# Editing an antibody Fv against a bacterial polyvalent protein-associated domain

The target is a large polyvalent protein associated domain-containing protein from Bacteria.

Target sequence: MWHELKISKVEKIEKCVAEYQIWMHTVLPYGKLKIKIYEDQDKTYTGITDVRVRRKFDGEFEGGVGYGKSIEEALEDTIGWFLQVVDMDYPIADYPDGLTENDIEYVGYSDF

Starting antibody, heavy and light variable domains, each numbered sequentially: VH: EVQLLESGGDLIQPGGSLRLSCAASGVTLRFSWASWVRQAPGKGLEWVSIILISGSTDYADSVKGRFTISRDNSKNTLYLQMHSLRAEDTAVYYCARPTSELSMDVWGKGTTVTVSS VL: DIVMTQSPSFLSASVGDRVTITCRASQGIINKLAWYQQKPGKAPKLLIQAASKLQSGVPSRFSGSGSGTEFTLTISSLQPEDFATYYCQQTKNMTLTFGQGTKVEIK

Backbone model:
């Protein structure tokens, strides 16, 4: 069982257990967000998004992340966190057409 | 600016019940993680409970089965419902907001619960 | 639950001293550790998350290091405002346990 593996120099093992495509055309310039859900060796689930959003106060990019005791909990948590990141700097009242290409970046292959 | 303000701390007898509130501003609790952390007089910090955006919850073993974390999204308020209170529950109770790394970057001022005969 | 043990529990130091506080986890937590500062009568303040990531507005004399089970908070040159109690917290899982604290006092 990979949950029990302990190998010198290996700090962490995670299994990608799900990948979702999420459509949110009122938010994202191309309408689609991908979320991968990872199970760790403690059977905790973490979600991450393929899109990061530019923060207004420092210009750095912030992605969505979420946690849960199941795949479904982690998915909902990740979507919720991502939407909070967007809402903080891009509230619908000021951005009725959502984000532009310049407001986002995609996570590099090695980080997704 | 995110701000958290706790209320509802009181003097209560052992075995009693009490509900703490944490009013949030600058953040929508429906889309935020939230946590309770307590500190007994002269003692260290003790994590109590967390609620995730999904509604999933977790509790310290010392309060499991006696305390319930919840939120009312229409009032943007976090709650800690406490039952079967014991003298060892005497503490300042803080409302805190976790970051994406599950660290607490915003804290309220605290509300004091005293459990005494 | 992951037990966090801080060492020392109490430390006496002078302004200008280099101070090192150690936190040990009962099991591996990768880099999922936070450090807090708390002054009497105040809420804690987050100093460091993810073992070494210094928070905005925290002086550069604070640094964190470590991974796995052993972690260190270092204050390179202690200032008068740094006399406080310091806590570590594991952030690997949702049970978010704290260390017992290290009180740093004037020698």
């Amino acid at each position: 069982m990979w949950h029990e593996l302990k190998i010198s120099k290996v700090e962490k093992i995670e299994k990608c257990v799900a990948e979702y495509q999420i459509w949110m055309h009122t938010v994202l310039p191309y309408g689609k967000l991908k979320i991968k859900i990872y199970e760790d060796q403690d059977k905790t689930y973490t979600g991450i998004t393929d899109v990061r959003v530019r923060r207004k106060f420092d210009g750095e990019f912030e992605g969505g992340v979420g946690y849960g005791k199941s795949i479904e909990e982690a998915l909902e948590d990740t979507i919720g966190w991502f939407l909070q990141v967007v809402d903080m700097d891009y509230p619908i009242a000021d951005y009725p057409d959502g984000l532009t290409e310049n407001d986002i970046e995609y996570v590099g292959y090695s980080d997704f | 600016e995110v701000q958290l303000l706790e209320s509802g701390g009181d003097l209560i007898q052992p075995g009693g019940s009490l509900r703490l509130s944490c009013a949030a501003s600058g953040v929508t609790l429906r889309f935020s993680w939230a946590s309770w952390v307590r500190q007994a007089p002269g003692k260290g910090l003790e994590w109590v409970s967390i609620i995730l955006i999904s509604g999933s919850t977790d509790y310290a073993d010392s309060v499991k089965g006696r305390f319930t974390i919840s939120r009312d999204n229409s009032k943007n308020t976090l709650y800690l419902q406490m039952h079967s209170l014991r003298a060892e529950d005497t503490a300042v109770y803080y409302c805190a907001r976790p970051t994406s790394e599950l660290s607490m970057d915003v804290w309220g001022k605290g509300t004091t619960v005293t459990v005494s005969s | 639950d992951i037990v966090m043990t801080q060492s020392p529990s109490f430390l006496s130091a002078s302004v200008g001293d280099r101070v090192t506080i150690t936190c040990r986890a009962s099991q591996g937590i990768i880099n999922k550790l936070a450090w807090y500062q708390q002054k009497p009568g105040k809420a804690p303040k987050l100093l460091i998350q993810a073992a070494s990531k210094l928070q905005s507005g925290v002086p550069s004399r604070f640094s964190g290091s470590g991974s796995g089970t052993e972690f260190t908070l270092t204050i390179s040159s202690l200032q008068p405002e740094d006399f406080a109690t310091y806590y570590c917290q594991q952030t690997k899982n949702m049970t978010l346990t704290f260390g017992q604290g290290t009180k740093v006092e004037i020698k």

Everything below, structures and outcomes alike, was computed; nothing here was measured in an assay.

## 1. Heavy W33F with heavy P98L

This pair of edits, one in CDR-H1 and one in CDR-H3, was a predicted gain for complex formation, so both went into the template. Heavy Trp33 had sat against target Val65, Tyr67, Asp77 and Trp81, with a hydrogen bond to Asp77. Phe33 gave up that bond and the Val65 contact but kept the rest. Residue 98 only grazed target Trp81 before and after. Heavy Ser56 also picked up contact with target Glu73. That is a modest return for a lost hydrogen bond, so the contacts don't really explain the gain, and the two edits can't be separated.

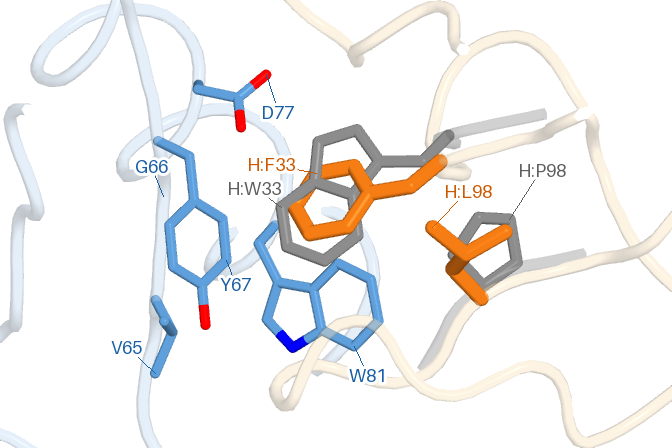
Heavy W33F and P98L in close-up, with the old side chains gray, the new ones orange and target residues, including Tyr67, Asp77 and Trp81, blue. Dashes in these pictures mark polar contacts in a single prediction; the discussion ignores those that don't recur across predictions.

## 2. Heavy S54R with heavy S100F

Against the target, this double edit was predicted to perform far worse than the template, which stayed unchanged. Heavy Ser54, in CDR-H2, had rested against target Glu76 and Asp77, with its backbone hydrogen-bonded to Asp77. Heavy Ser100, in CDR-H3, had touched Val65 and Trp81, and its backbone bonded to Tyr67. With both edits in, the model couldn't place the antibody reliably, so there are no new contacts to read. Arginine's charge should suit that acidic patch, so my inference is that bulk was the problem, at one site or both.

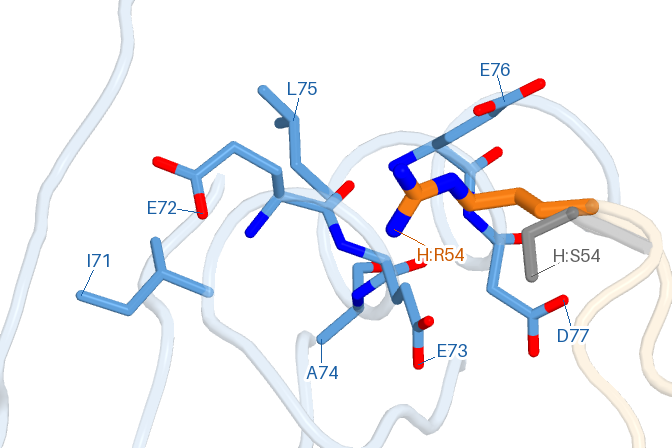
Heavy S54R laid onto the earlier design's pose, near target Glu73, Glu76 and Asp77.

## 3. Heavy I53L, heavy D58N and light N93P

Relative to the template, this trio made the predicted interaction much weaker, and none of it was kept. Heavy Leu53, in CDR-H2, held every contact Ile53 had made: target Asp77, Gly80 and Trp81, plus the backbone hydrogen bond to Asp77. Heavy Asn58 lost a faint touch on Lys69. Light Pro93, in CDR-L3, gained contact with Thr44 and Tyr67, but its neighbor, light Lys92, lost its salt bridge to target Asp40. Proline's stiffness may have disturbed that loop, though with three edits at once this is only a guess.

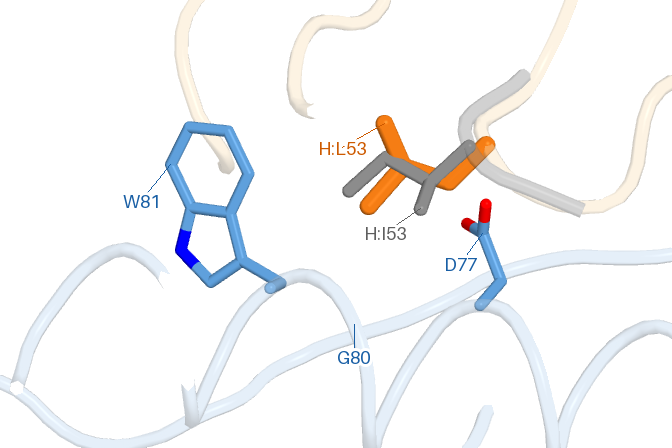
Heavy I53L beside target Asp77, Gly80 and Trp81.

## 4. Light K92R

The model had this single CDR-L3 edit weakening the interface severely, so Lys92 stayed in the template. Light Lys92 had formed salt bridges with target Asp40 and Asp42. Arginine carries the same positive charge, yet no dependable arrangement of the complex came out, so the contacts can't say what failed. The inference I'd allow is that charge alone isn't enough here, and that the larger arginine head group fits less well.

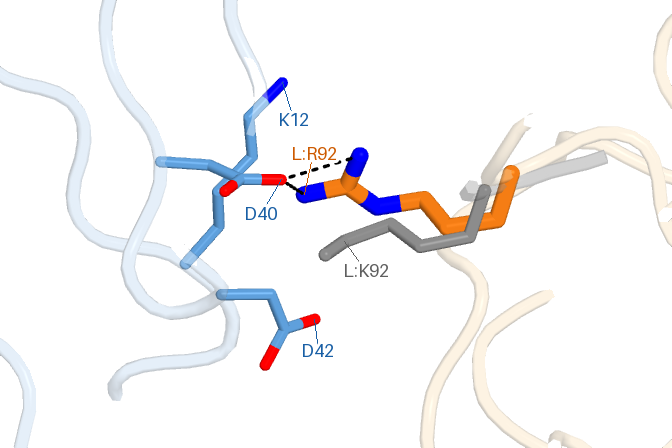
Light K92R near target Lys12, Asp40 and Asp42.

## 5. Heavy S54Q with heavy S100G

This pair made no real difference to predicted complex formation, and the template was left as it was. Heavy Gln54 kept the Ser54 contacts with target Glu76 and Asp77, including the backbone hydrogen bond, and reached Glu73 as well. Heavy Gly100 kept its backbone bond to Tyr67 but lost contact with Val65 and Trp81, as expected with no side chain. Heavy Ser56 also let go of Glu73, while heavy Phe31 gained Gly80. Gains and losses plausibly canceled out, but the pair can't show what either edit did alone.

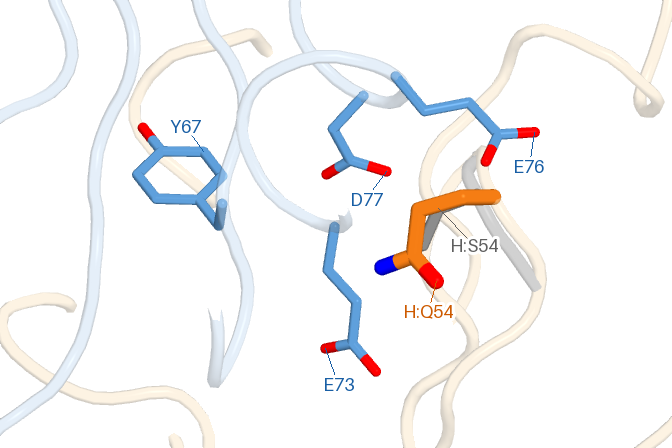
Heavy S54Q near target Tyr67, Glu73, Glu76 and Asp77.

## 6. Heavy E101P

Against the target, the Pro101 form was predicted to perform far worse than the template, so Glu101 stayed. This CDR-H3 residue had made only slight contact with target Tyr67, so little direct binding was at stake. With proline the model found no trustworthy placement. A likely reason is that proline's rigid backbone doesn't suit the shape this loop needs, but there are no new contacts to test that against.

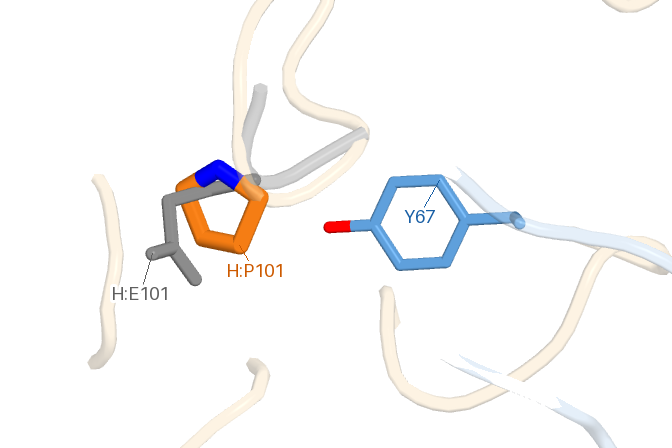
Heavy E101P laid onto the earlier design's pose, near target Tyr67.

## 7. Heavy F33R

Relative to the template, this CDR-H1 edit made the predicted interaction stronger, and Arg33 was carried forward. Phe33 had sat against target Tyr67, Asp77 and Trp81. Arg33 kept all of that and added a salt bridge to Asp77 and a side-chain hydrogen bond to the backbone of Val65. Nearby, heavy Ser32 bonded to Gln84 and heavy Phe31 reached Gly80, while the Ser54 backbone bond to Asp77 was lost. The simplest inference is charge: a positive side chain met an acidic residue that phenylalanine could only touch.

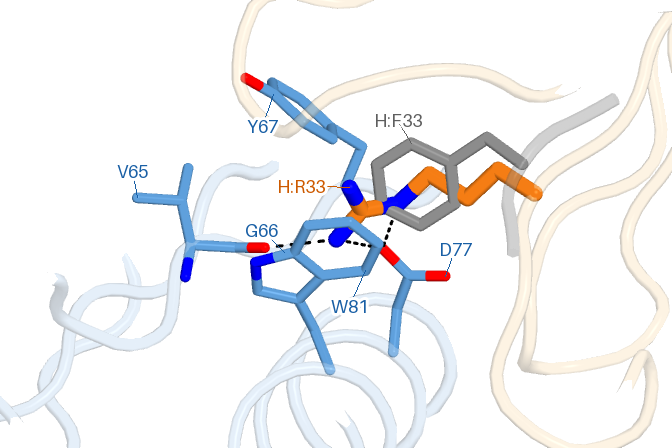
Heavy F33R beside target Val65, Gly66, Tyr67, Asp77 and Trp81.

## 8. Heavy R30E, heavy D105G and light M94L

The model said this trio strengthened the interface, and all three edits joined the template. On contacts alone that's surprising. Heavy Arg30, in CDR-H1, had a salt bridge with target Glu76, and Glu30 touched nothing steadily. Heavy residue 105, in CDR-H3, made no steady contact in either form. Light Leu94, in CDR-L3, had a looser hold on Lys69 than Met94. The one listed gain was heavy Arg97 settling against Trp81. The contacts don't explain the improvement, and no single edit can be credited.

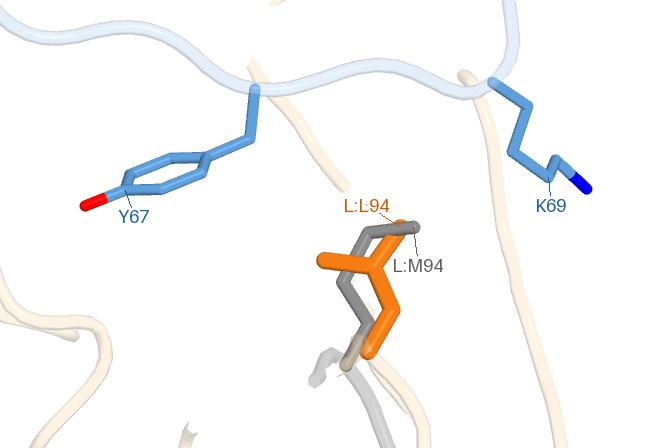
Light M94L near target Tyr67 and Lys69.

## 9. Heavy R97K, heavy L98Y and light S56G

This trio was a predicted loss for complex formation, and the template kept its residues. In CDR-H3, heavy Lys97 gave up Arg97's contact with target Trp81, while Tyr98 took up a place against that same tryptophan. Light residue 56, in CDR-L2, brushed Phe57 either way. Elsewhere, heavy Thr28 lost its backbone hydrogen bond to Gln84, and heavy Phe31 came away from Gly80 and Gln84. One aromatic contact apparently didn't make up for the CDR-H1 losses, though which edit caused them is unknown.

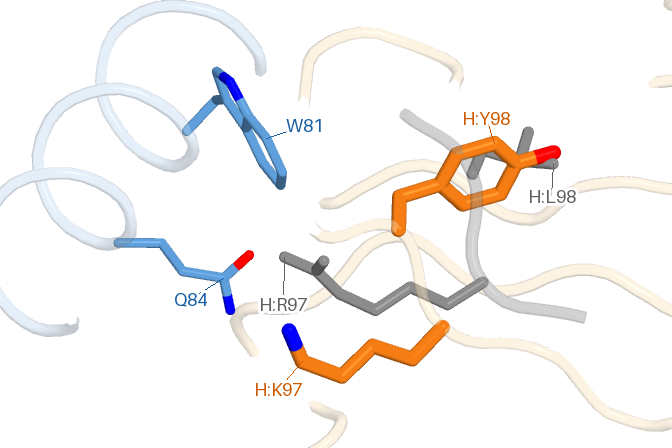
Heavy R97K and L98Y near target Trp81 and Gln84.

## 10. Heavy I53P, heavy G55S and heavy T99S

Against the target, this set was predicted to perform far worse than the template, and it was dropped. The visible damage was at CDR-H2: Pro53 still touched target Asp77 but lost the backbone hydrogen bond to it, along with the contacts to Gly80 and Trp81. Heavy Ser55 had no steady contact, like Gly55 before it, and heavy residue 99, in CDR-H3, only skimmed Trp81 in both forms. Proline's constrained backbone is a reasonable suspect, but the other edits came along with it.

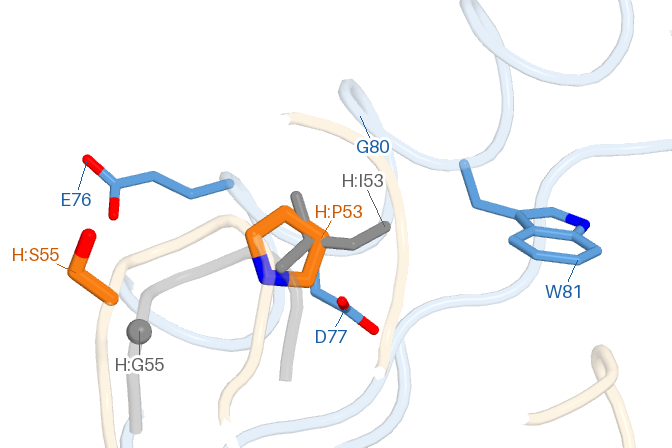
Heavy I53P and G55S near target Glu76, Asp77, Gly80 and Trp81.

## 11. Heavy T28S, heavy S56T and heavy T57V

Relative to the template, this trio made the predicted interaction neither stronger nor weaker, and it wasn't adopted. Heavy Ser28, in CDR-H1, lost the backbone hydrogen bond to target Gln84. In CDR-H2, Thr56 kept its hydrogen bond to Glu73 and also touched Lys69, while Val57 kept its backbone bond to Lys69. Heavy Asp58 gained a salt bridge with Lys69. These are small changes in size and polarity, and the losses and gains seem to have balanced.

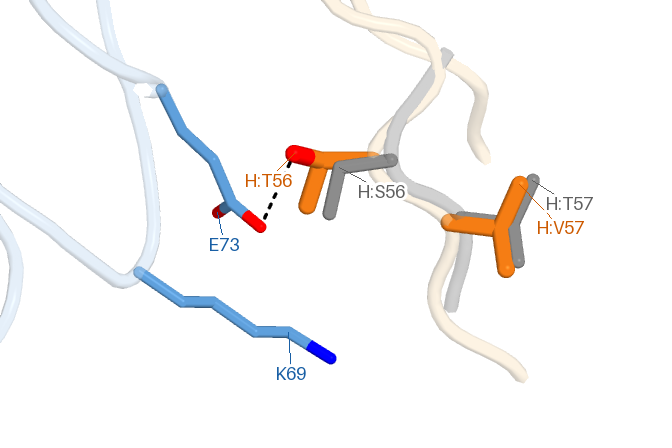
Heavy S56T and T57V near target Lys69 and Glu73.

## 12. Heavy R33Y

The model said this single edit weakened the interface badly, and Arg33 stayed. Tyr33 still lay against target Tyr67, Asp77 and Trp81, with hydrogen bonds to Asp77 and to the backbone of Tyr67. What it lost was the salt bridge to Asp77 and the bond to the Val65 backbone. The backbone bonds from heavy Thr28 to Gln84 and heavy Ile53 to Asp77 went too. The inference is that a neutral ring, even one with a hydroxyl, couldn't replace the positive charge facing Asp77.

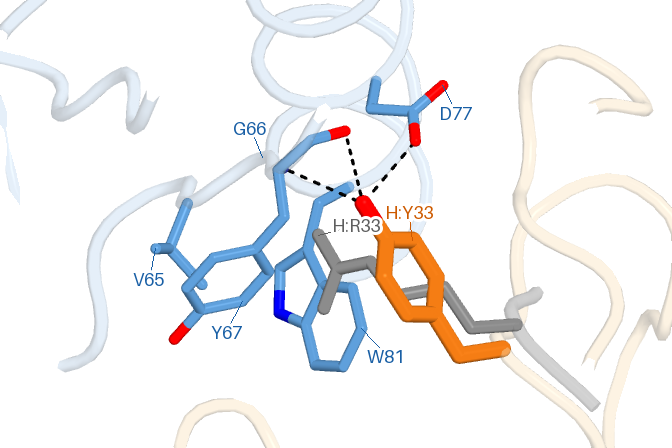
Heavy R33Y beside target Val65, Gly66, Tyr67, Asp77 and Trp81.

## 13. Heavy S54T

This small CDR-H2 edit was a severe predicted loss for complex formation, so Ser54 remained. In the current template Ser54 sat against target Glu73 and Glu76; Thr54 moved off Glu73 and onto Asp77. Heavy Arg33 lost its packing contact with Asp77, Phe31 left Gly80, and Thr28 lost its backbone bond to Gln84. Threonine is only slightly larger than serine, so the inference is that space here was tight.

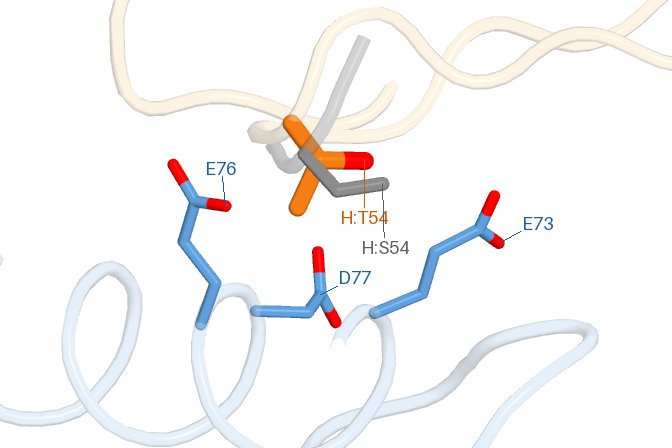
Heavy S54T near target Glu73, Glu76 and Asp77.

## 14. Heavy I53V, heavy S54N and light L94R

Against the target, this trio was predicted to perform far worse than the template, and none of it was kept. The template's Ile53 held target Asp77, Gly80 and Trp81, Ser54 held Glu73 and Glu76, and light Leu94 lightly touched Tyr67 and Lys69. The model gave no reliable placement for the edited antibody, so the cause can't be traced. One plausible contributor is Arg94, which would bring a positive charge toward target Lys69.

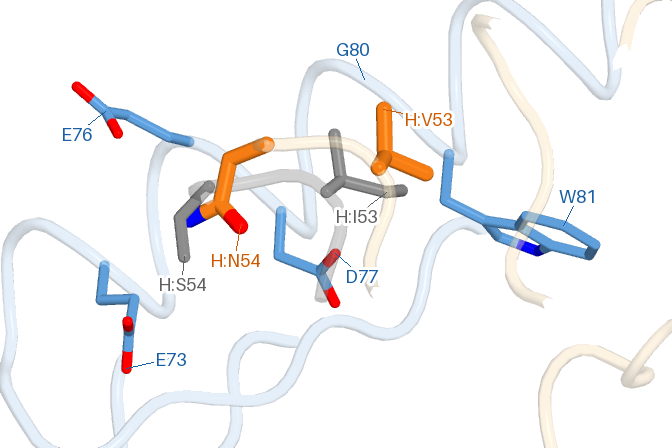
Heavy I53V and S54N near target Glu73, Glu76, Asp77, Gly80 and Trp81.

## 15. Heavy S54Q

Relative to the template, this edit on its own made the predicted interaction much weaker, and Ser54 stayed. Gln54 kept target Glu76 but lost Glu73, and heavy Thr28 again lost its backbone bond to Gln84. The same substitution had been neutral in round 5, but there it came with S100G and in a template with Phe33. Glutamine's extra length is the likely trouble in the newer setting.

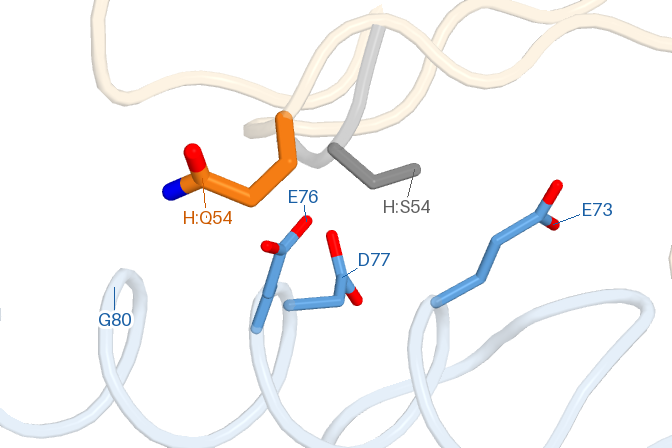
Heavy S54Q near target Glu73, Glu76, Asp77 and Gly80.

## 16. Heavy S32T with heavy L52Q

The model said this pair weakened the interface severely, and the template stood. Heavy Thr32, in CDR-H1, grazed target Gln84 just as Ser32 had. Heavy Gln52, in CDR-H2, kept Leu52's light touches on Tyr67, Gly68 and Asp77 and added Glu73. The losses were at neighbors: the Thr28 backbone bond to Gln84, Phe31 on Gly80 and Ser54 on Glu73. Putting a polar side chain in place of a greasy one may have hurt, but the pair doesn't isolate it.

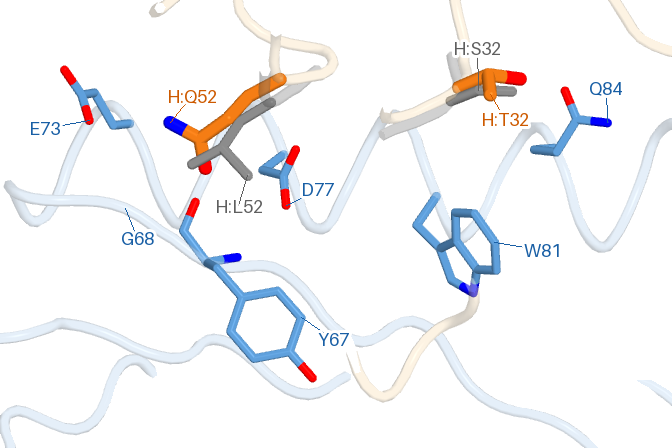
Heavy S32T and L52Q near target Tyr67, Gly68, Glu73, Asp77, Trp81 and Gln84.

## What this target wants from a binder

The best design was the round 8 template, with heavy R30E, W33R, P98L and D105G plus light M94L. It was predicted to be far better than the start, with moderate confidence in its interface.

Final sequence: VH: EVQLLESGGDLIQPGGSLRLSCAASGVTLEFSRASWVRQAPGKGLEWVSIILISGSTDYADSVKGRFTISRDNSKNTLYLQMHSLRAEDTAVYYCARLTSELSMGVWGKGTTVTVSS VL: DIVMTQSPSFLSASVGDRVTITCRASQGIINKLAWYQQKPGKAPKLLIQAASKLQSGVPSRFSGSGSGTEFTLTISSLQPEDFATYYCQQTKNLTLTFGQGTKVEIK

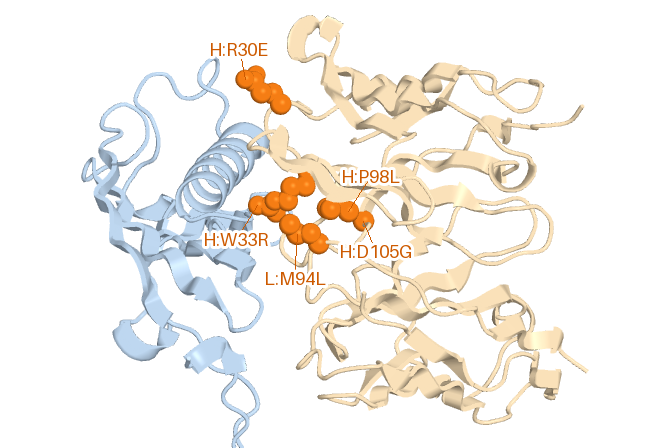
The whole final complex, with the target pale blue, the antibody pale orange and the side chains that differ from the start shown as orange spheres.

The predictions favor a positive side chain at heavy 33, where arginine pairs with target Asp77 while lying against Tyr67 and Trp81; tyrosine there was far worse. They favor a small serine at heavy 54, beside Glu73 and Glu76. Threonine and glutamine each failed alone in the later template, although glutamine passed earlier alongside another edit.

Heavy 53 looks best as isoleucine, against Gly80 and Trp81. Leucine, proline and valine all appeared in failing sets, but never alone, so that lesson is tentative. Light 92 should stay lysine, facing Asp40 and Asp42, since even arginine was predicted to fail.

Avoid proline at heavy 101, and be wary of it at heavy 53 and light 93. Heavy 28, 56 and 57 seem more forgiving, as small changes made there together cost nothing overall. The gains that came with heavy 30, 98 and 105 and light 94 are worth keeping, but their contacts don't show why they helped.